# An antibody interface with a DUF4279 domain

Target, a DUF4279 domain-containing protein from Bacillota: MSATRVKVKLTIEGEDLDPNIVTEKIGLTPNITHKRGEKLKNNRTRRHGSWGIIQEFEESYDISIQLNKLLGLITNKEDKLLYIKEMYSCTIIVSVIIEIENKEVPGIVIEEGFSSLVSKIGADIDIDIYIMS

Starting Fv, its heavy (HC) and light (LC) chains each numbered sequentially: VH: DVQLQESGPSLVKPSQTLSLTCSVTGDSISSKIWSWIRKFPGNRLEYMGYVTDSGFTKYNPSLKSRISITRDTSKNQYYLDLNSVTTEDTATYYCANYVLEYWGQGTLVTVSA VL: DIVLTQSPATLSVTPGNSVSLSCRASQSVSTDLHWYQQKSHESPRLLIKAENIRMSGIPSRFSGSGSGTDFTLSINSVETEDFGMYFCQQTDNSPWTFGGGTKLEIK

A model of the two together, with the target as the first chain:
Amino acid sequence: MSATRVKVKLTIEGEDLDPNIVTEKIGLTPNITHKRGEKLKNNRTRRHGSWGIIQEFEESYDISIQLNKLLGLITNKEDKLLYIKEMYSCTIIVSVIIEIENKEVPGIVIEEGFSSLVSKIGADIDIDIYIMS
Amino acid sequence: DVQLQESGPSLVKPSQTLSLTCSVTGDSISSKIWSWIRKFPGNRLEYMGYVTDSGFTKYNPSLKSRISITRDTSKNQYYLDLNSVTTEDTATYYCANYVLEYWGQGTLVTVSA
Amino acid sequence: DIVLTQSPATLSVTPGNSVSLSCRASQSVSTDLHWYQQKSHESPRLLIKAENIRMSGIPSRFSGSGSGTDFTLSINSVETEDFGMYFCQQTDNSPWTFGGGTKLEIK
Repeated sequence: MSATRVKVKLTIEGEDLDPNIVTEKIGLTPNITHKRGEKLKNNRTRRHGSWGIIQEFEESYDISIQLNKLLGLITNKEDKLLYIKEMYSCTIIVSVIIEIENKEVPGIVIEEGFSSLVSKIGADIDIDIYIMS
Repeated sequence: DVQLQESGPSLVKPSQTLSLTCSVTGDSISSKIWSWIRKFPGNRLEYMGYVTDSGFTKYNPSLKSRISITRDTSKNQYYLDLNSVTTEDTATYYCANYVLEYWGQGTLVTVSA
Repeated sequence: DIVLTQSPATLSVTPGNSVSLSCRASQSVSTDLHWYQQKSHESPRLLIKAENIRMSGIPSRFSGSGSGTDFTLSINSVETEDFGMYFCQQTDNSPWTFGGGTKLEIK
């Protein structure tokens, strides 16, 4: 039986970003990397470099649990993230994906610790909500 | 095109506060991170610190207790205050963006009794 | 603090010749080494960022290279407009620091 679940990811993207530089400076192993010009299906190519860490879906009724896990990974790396953003003209996005089952909507709270980090590194928060059942 | 211009006194007495203004044109200061740099006699450059669009600051530890960088988005300006100056603070002061792509023209500040 | 040692302190060159300016860091700075030019009565100008990325509008005769703690700014076929001071800067570790500079002057 499916349950309400939450996925969180942090993504850094820039036209000429080399994701290996991000890995070196941040010291975290990414789940997703792309370089500009990488081929995609249907003869398309990537327009920019990207680096991302993904905390895969888990059953949750409070997104702050997932946000705090991400916060724990990137605590003390805020200066490095800010540096990469500015040195390589990147965008930083925190994505929250919520898949709702059985009409059981999770709590959505962005706590002070997380909002402070987002503000310091100039990141966007993107929340996508899907009602599955 | 972004342009930066320093302004303030050229002469400051020891023990006083050195206060400078950076006026920015061609972009809004609220979307960027802004810094101060100084060049001492003898061509030694020192990165002094920065302020972010959210108001967070980071300062060179050698200046931490004496330095303050602030901003006024309504005037599109940001500021340097350096407290308790001595003659060793005599330098040309530059405003610039965080990663030093855009520089002001610089202003010489002499600290003398 | 990371110390950047630039050599030579002064480099005299006849226009048309090529030169190399050295910057040595007291510890590895990864790729976070940048080069600036400062002409008399002007502000510093960023030439090369992150070891070898030439900034927009900088002539192709300028190039950066390096490994570990040793970095080089190369100027092929020096022009009269190139004379002035050259500084390296590291941003790998706080506080960010500059080298002492190399003066490029006409021979």

All structures and binding outcomes here were computed rather than measured.

## CDR-L1 and the neighboring loops

Step 1 put asparagine in place of LC Thr31 and leucine in place of LC His34, both in CDR-L1. The binder ended up with better predicted binding. The threonine had only grazed target Tyr88, whereas the longer amide hydrogen-bonded to target Lys25 and Tyr88. That plausibly outweighed the leucine's looser contact with target Met87. Both edits entered the parent sequence.

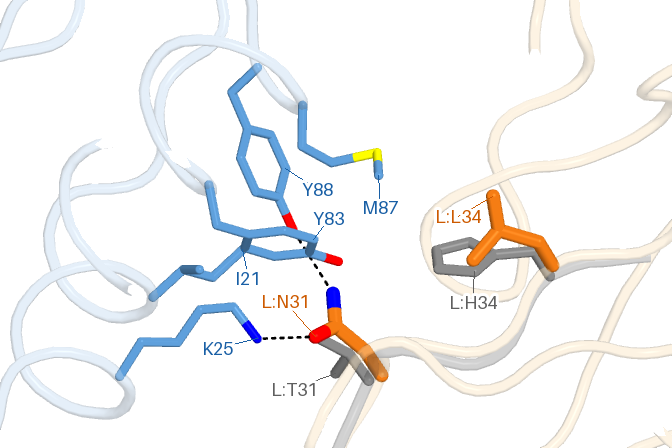
LC Asn31 and Leu34 near target Lys25, Met87 and Tyr88, with old side chains gray, new ones orange and target residues blue. Throughout, dashed lines are the polar contacts of just the one model drawn; the description keeps to bonds found in a majority of the models.

Step 2 tried leucine in place of HC Ile33 (CDR-H1) and aspartate in place of HC Phe56 (CDR-H2). Predicted affinity held steady, and the parent sequence stayed. Leucine kept isoleucine's contact with target Leu82 but not Glu86, while aspartate gave up the ring's packing against target Lys120. These contacts seemed dispensable.

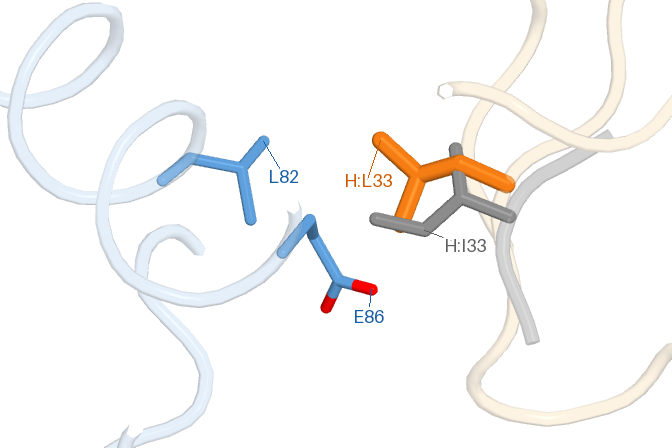
Leucine in place of HC Ile33, beside target Leu82 and Glu86.

With tyrosine in place of HC Lys58 (CDR-H2) and arginine in place of LC Thr91 (CDR-L3), step 3 was expected to bind far more poorly and was dropped. Tyrosine lost lysine's salt bridge to target Asp79. Arginine still lay against target Tyr83 but lacked threonine's hydrogen bond to it. Either polar loss could have been responsible.

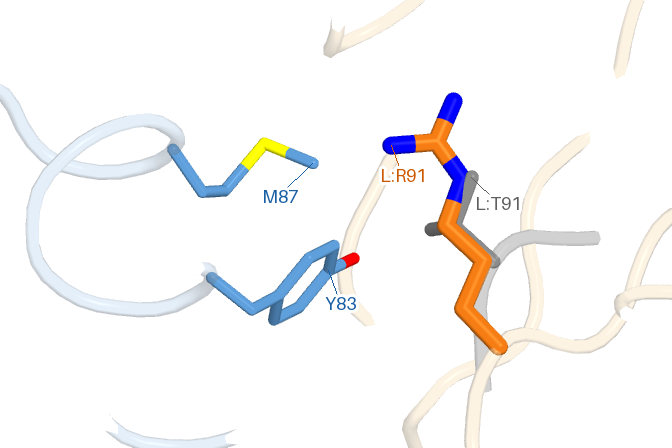
Arginine in place of LC Thr91, near target Tyr83 and Met87.

Step 4 combined lysine in place of HC Ser54, glutamate in place of LC Asp32 and glutamine in place of LC Asp92. This did essentially nothing to modelled binding and was not kept. Glutamate retained the hydrogen bond to target Tyr83 but lost the salt bridge to target Lys25. The lysine loosened a contact with target Ser119, and the glutamine lost a backbone hydrogen bond with target Lys80. New bonds, including HC Tyr50 to target Asp79, may have compensated.

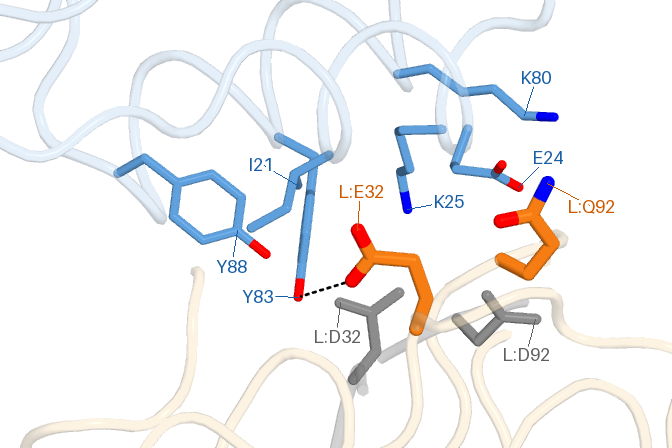
LC Glu32 and Gln92 near target Glu24, Lys25, Lys80 and Tyr83.

## CDR-H1, CDR-H2 and the contact with target Met87

Step 5 placed threonine in place of HC Ser30 and valine in place of HC Ile33. Predicted binding came out better, and both edits joined the parent sequence. Neither residue at HC position 30 touched the target steadily, and the smaller valine kept target Glu86 while releasing Leu82. The contacts did not explain the gain.

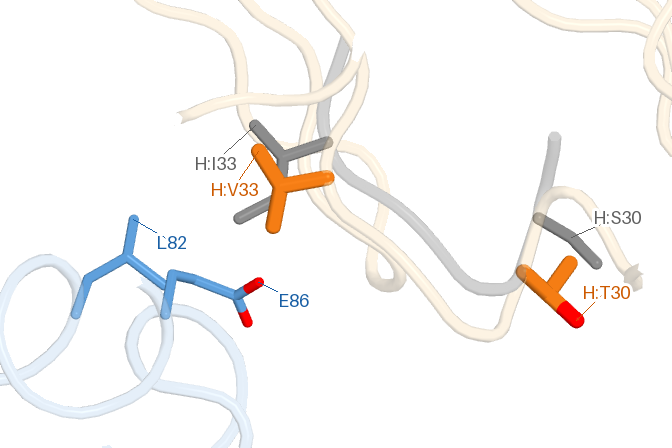
HC Thr30 and Val33, shown with target Leu82 and Glu86.

For step 6, with aspartate in place of HC Phe56 and histidine in place of LC Leu34, computed affinity stayed level. Histidine rested against target Met87, as leucine did in the current parent sequence. Aspartate only brushed target Lys120, again suggesting that the aromatic ring was not essential. Neither edit was retained.

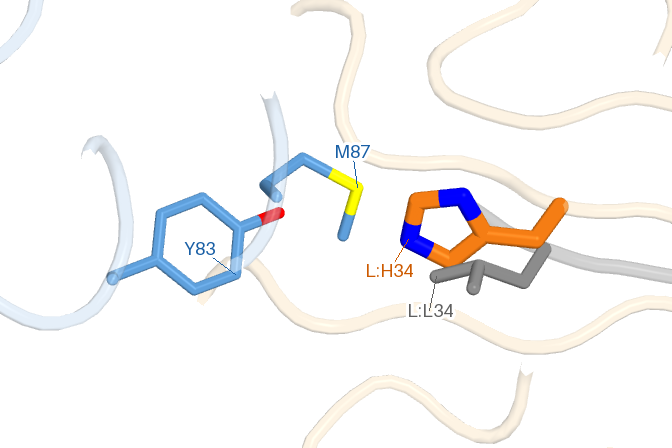
Histidine in place of LC Leu34, beside target Tyr83 and Met87.

Step 7 used arginine in place of HC Lys32, again with aspartate in place of HC Phe56 and histidine in place of LC Leu34. Binding was likely to be comparable, so the parent sequence stood. The contacts shifted as in step 6, and neither basic residue at HC position 32 engaged the target steadily, so that exchange appeared neutral.

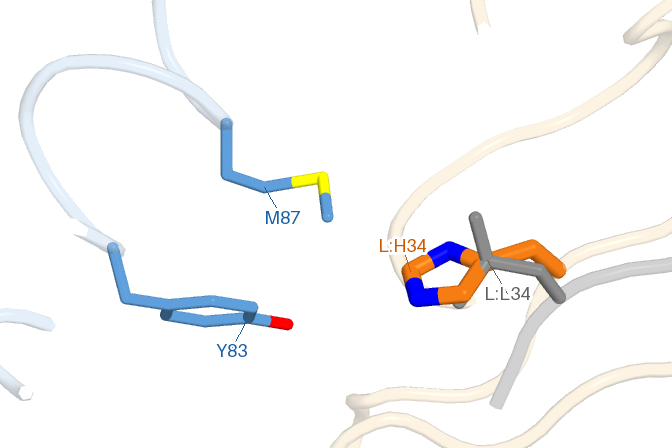
LC His34 in place of leucine, with target Tyr83 and Met87.

In step 8, methionine in place of HC Phe56 and glutamate in place of LC Asp32 reduced predicted binding and were discarded. Methionine left target Lys120 and barely reached Asp79. Glutamate hydrogen-bonded to target Tyr83 and Tyr88, but both it and LC Asn31 lost their bonds to target Lys25, which paired with LC Asp92 instead. Glutamate had been tolerated in step 4, so its effect may have depended on the accompanying edits.

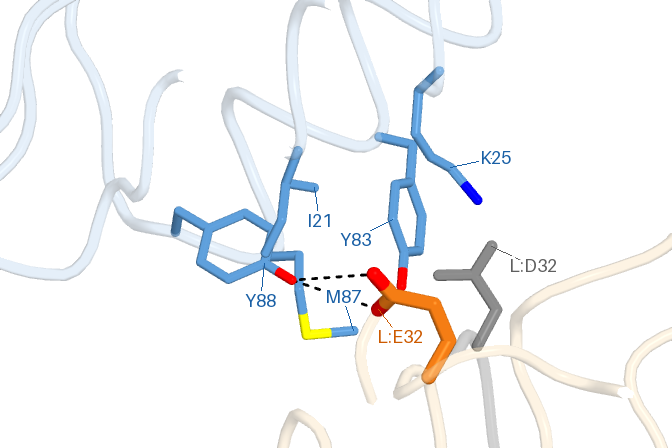
Glutamate in place of LC Asp32, among target Lys25, Tyr83 and Tyr88.

## The CDR3 loops and target Tyr83

Step 9 introduced histidine in place of HC Val33 and isoleucine in place of HC Tyr98 (CDR-H3). The binder ended up far worse in the predictions, and the pair was dropped. Histidine added packing on target Leu82 and a backbone hydrogen bond with Glu86. However, the tyrosine had spanned target Leu82, Tyr83 and Glu86, while isoleucine reached only Glu86. Losing that broad ring may have unsettled the interface, since CDR-L1 also lost bonds to target Glu24 and Lys25.

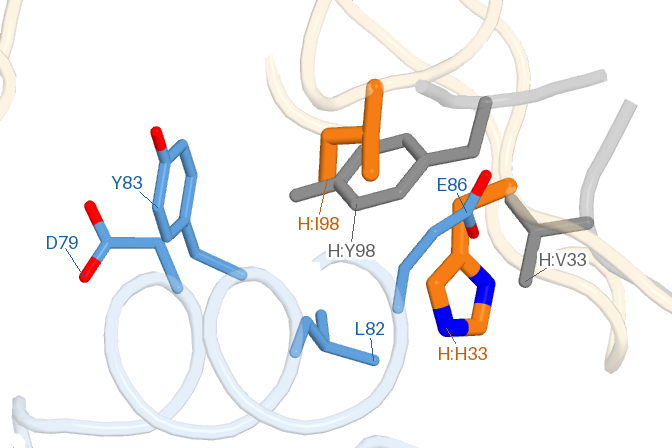
HC His33 and Ile98 beside target Leu82, Tyr83 and Glu86.

For step 10, with tryptophan in place of HC Ser54, tyrosine in place of HC Phe56 and phenylalanine in place of HC Val99, predicted affinity declined sharply. Tryptophan traded serine's hydrogen bond to the target Ser119 backbone for contact with Gly122, and tyrosine stayed on target Lys120. Phenylalanine added target Tyr83 to valine's contacts with Glu86 and Met87. Crowding by the larger rings was a possible cause, and no edit was kept.

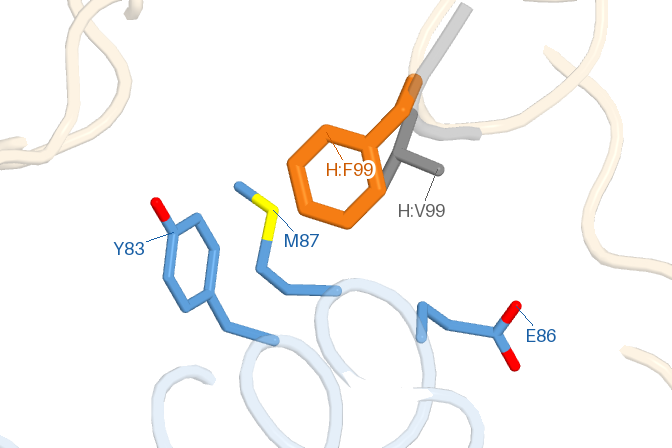
Phenylalanine in place of HC Val99, near target Tyr83, Glu86 and Met87.

With threonine in place of HC Phe56 and phenylalanine in place of LC Thr91, step 11 was expected to bind far more weakly and was set aside. The new threonine lost target Lys120. Phenylalanine packed on target Tyr83 and gained a backbone hydrogen bond with Lys25, but had no hydroxyl for bonding to Tyr83. CDR-L1 bonds to target Glu24 and Lys25 also disappeared. As in step 3, a large residue at LC position 91 seemed a poor fit.

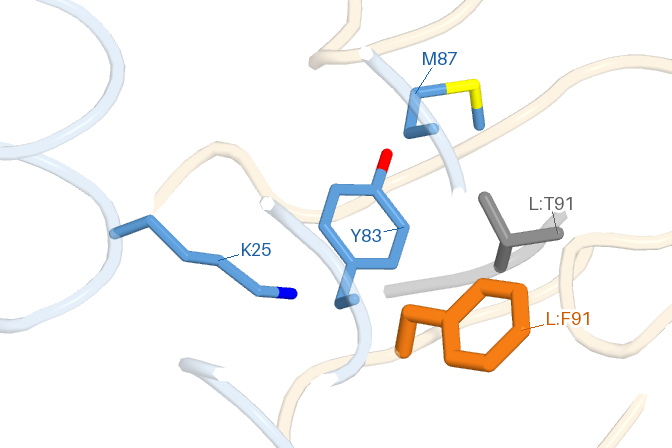
Phenylalanine in place of LC Thr91, near target Lys25, Tyr83 and Met87.

## The polar patch and the surface around target Leu82

Step 12 combined threonine in place of LC Ser30, glutamine in place of LC Asp32 and phenylalanine in place of LC Ile53 (CDR-L2). These lowered modelled binding and were not adopted. Threonine touched target Glu24 without serine's hydrogen bond, and phenylalanine lost a faint contact with target Tyr88. Neutral glutamine made a hydrogen bond to target Lys25 instead of a salt bridge and left Tyr83. The thinner polar network probably contributed.

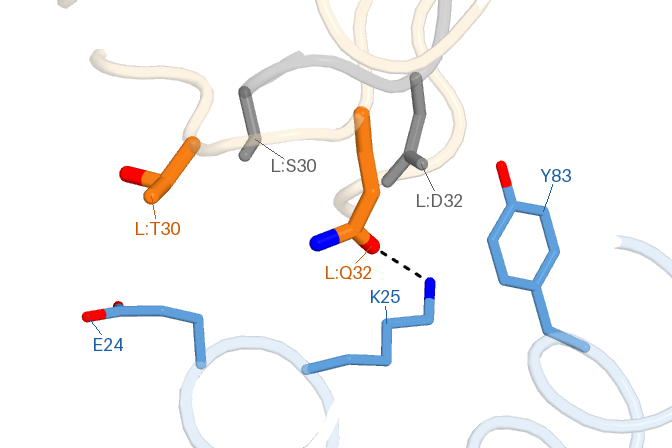
LC Thr30 and Gln32 near target Glu24, Lys25 and Tyr83.

Step 13 brought serine in place of HC Val33, leucine in place of HC Asp53 and histidine in place of LC Leu34. Predicted binding ended up better, and all three entered the parent sequence. Where valine had only packed, serine hydrogen-bonded with target Glu86 through both side chain and backbone. The aspartate had scarcely touched target Ser119, whereas leucine settled against target Leu82, Lys85 and Gly122, a surface that plausibly suited a nonpolar group. Histidine kept the contact with target Met87 and had featured in level steps 6 and 7, making the HC edits the likelier contributors.

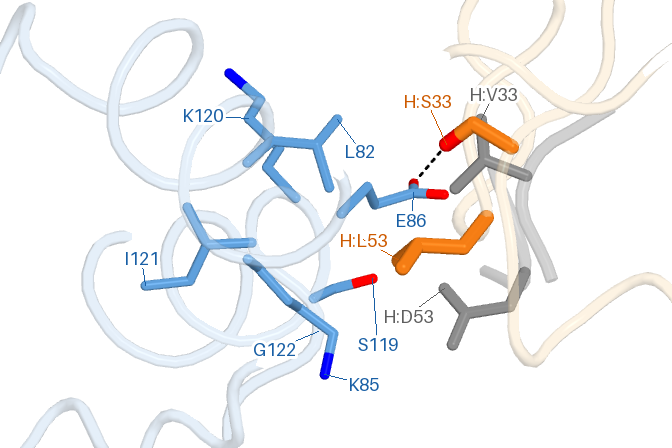
HC Ser33 and Leu53 near target Leu82, Lys85, Glu86 and Gly122.

For step 14, with leucine in place of LC His34 and alanine in place of LC Thr91, computed affinity declined, and the parent sequence stayed. Leucine only grazed target Met87. Alanine still touched target Tyr83 and gained a backbone bond with Lys25, but lost threonine's hydrogen bond to Tyr83, and LC Asn31 and Asp32 lost hydrogen bonds too. Since leucine had been tolerated earlier, the missing hydroxyl was the stronger suspect.

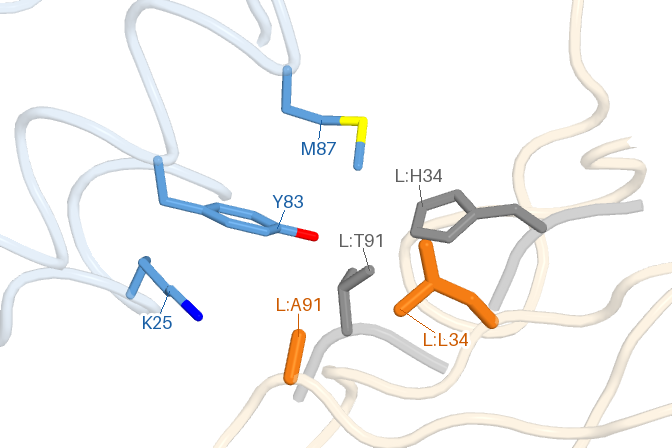
LC Leu34 and Ala91 near target Lys25, Tyr83 and Met87.

## The whole interface

The best design came from step 13 and was predicted to bind far better than the start. It differed by HC Thr30, HC Ser33, HC Leu53 and LC Asn31.

Final sequence: VH: DVQLQESGPSLVKPSQTLSLTCSVTGDSITSKSWSWIRKFPGNRLEYMGYVTLSGFTKYNPSLKSRISITRDTSKNQYYLDLNSVTTEDTATYYCANYVLEYWGQGTLVTVSA VL: DIVLTQSPATLSVTPGNSVSLSCRASQSVSNDLHWYQQKSHESPRLLIKAENIRMSGIPSRFSGSGSGTDFTLSINSVETEDFGMYFCQQTDNSPWTFGGGTKLEIK

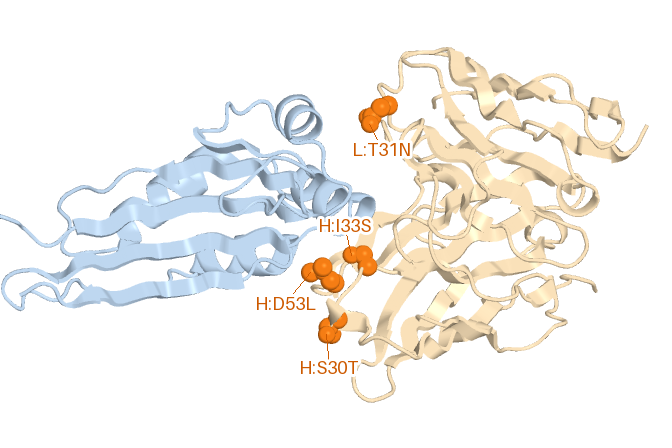
The final complex, with the target pale blue, the binder pale orange and side chains that differ from the start as orange spheres.

The predictions favored a binder that surrounded target Tyr83, with a small hydroxyl residue at LC position 91 and aromatic rings from HC Tyr98 and LC Trp96. Short polar side chains at LC Ser30, Asn31 and Asp32 suited target Glu24, Lys25 and Tyr88, while the positive HC Lys58 complemented target Asp79. The best design also offered target Glu86 a hydrogen-bonding serine at HC position 33 and covered target Leu82 with a leucine at HC position 53. LC position 34 accepted histidine or leucine, and HC position 56 tolerated aspartate.

The predictions disfavored variants that replaced LC Thr91, HC Tyr98 or HC Lys58, stripped the CDR-L1 polar network, or added large rings at HC positions 54 and 99. Each of those changes came with other edits, so the individual preferences remained inferences.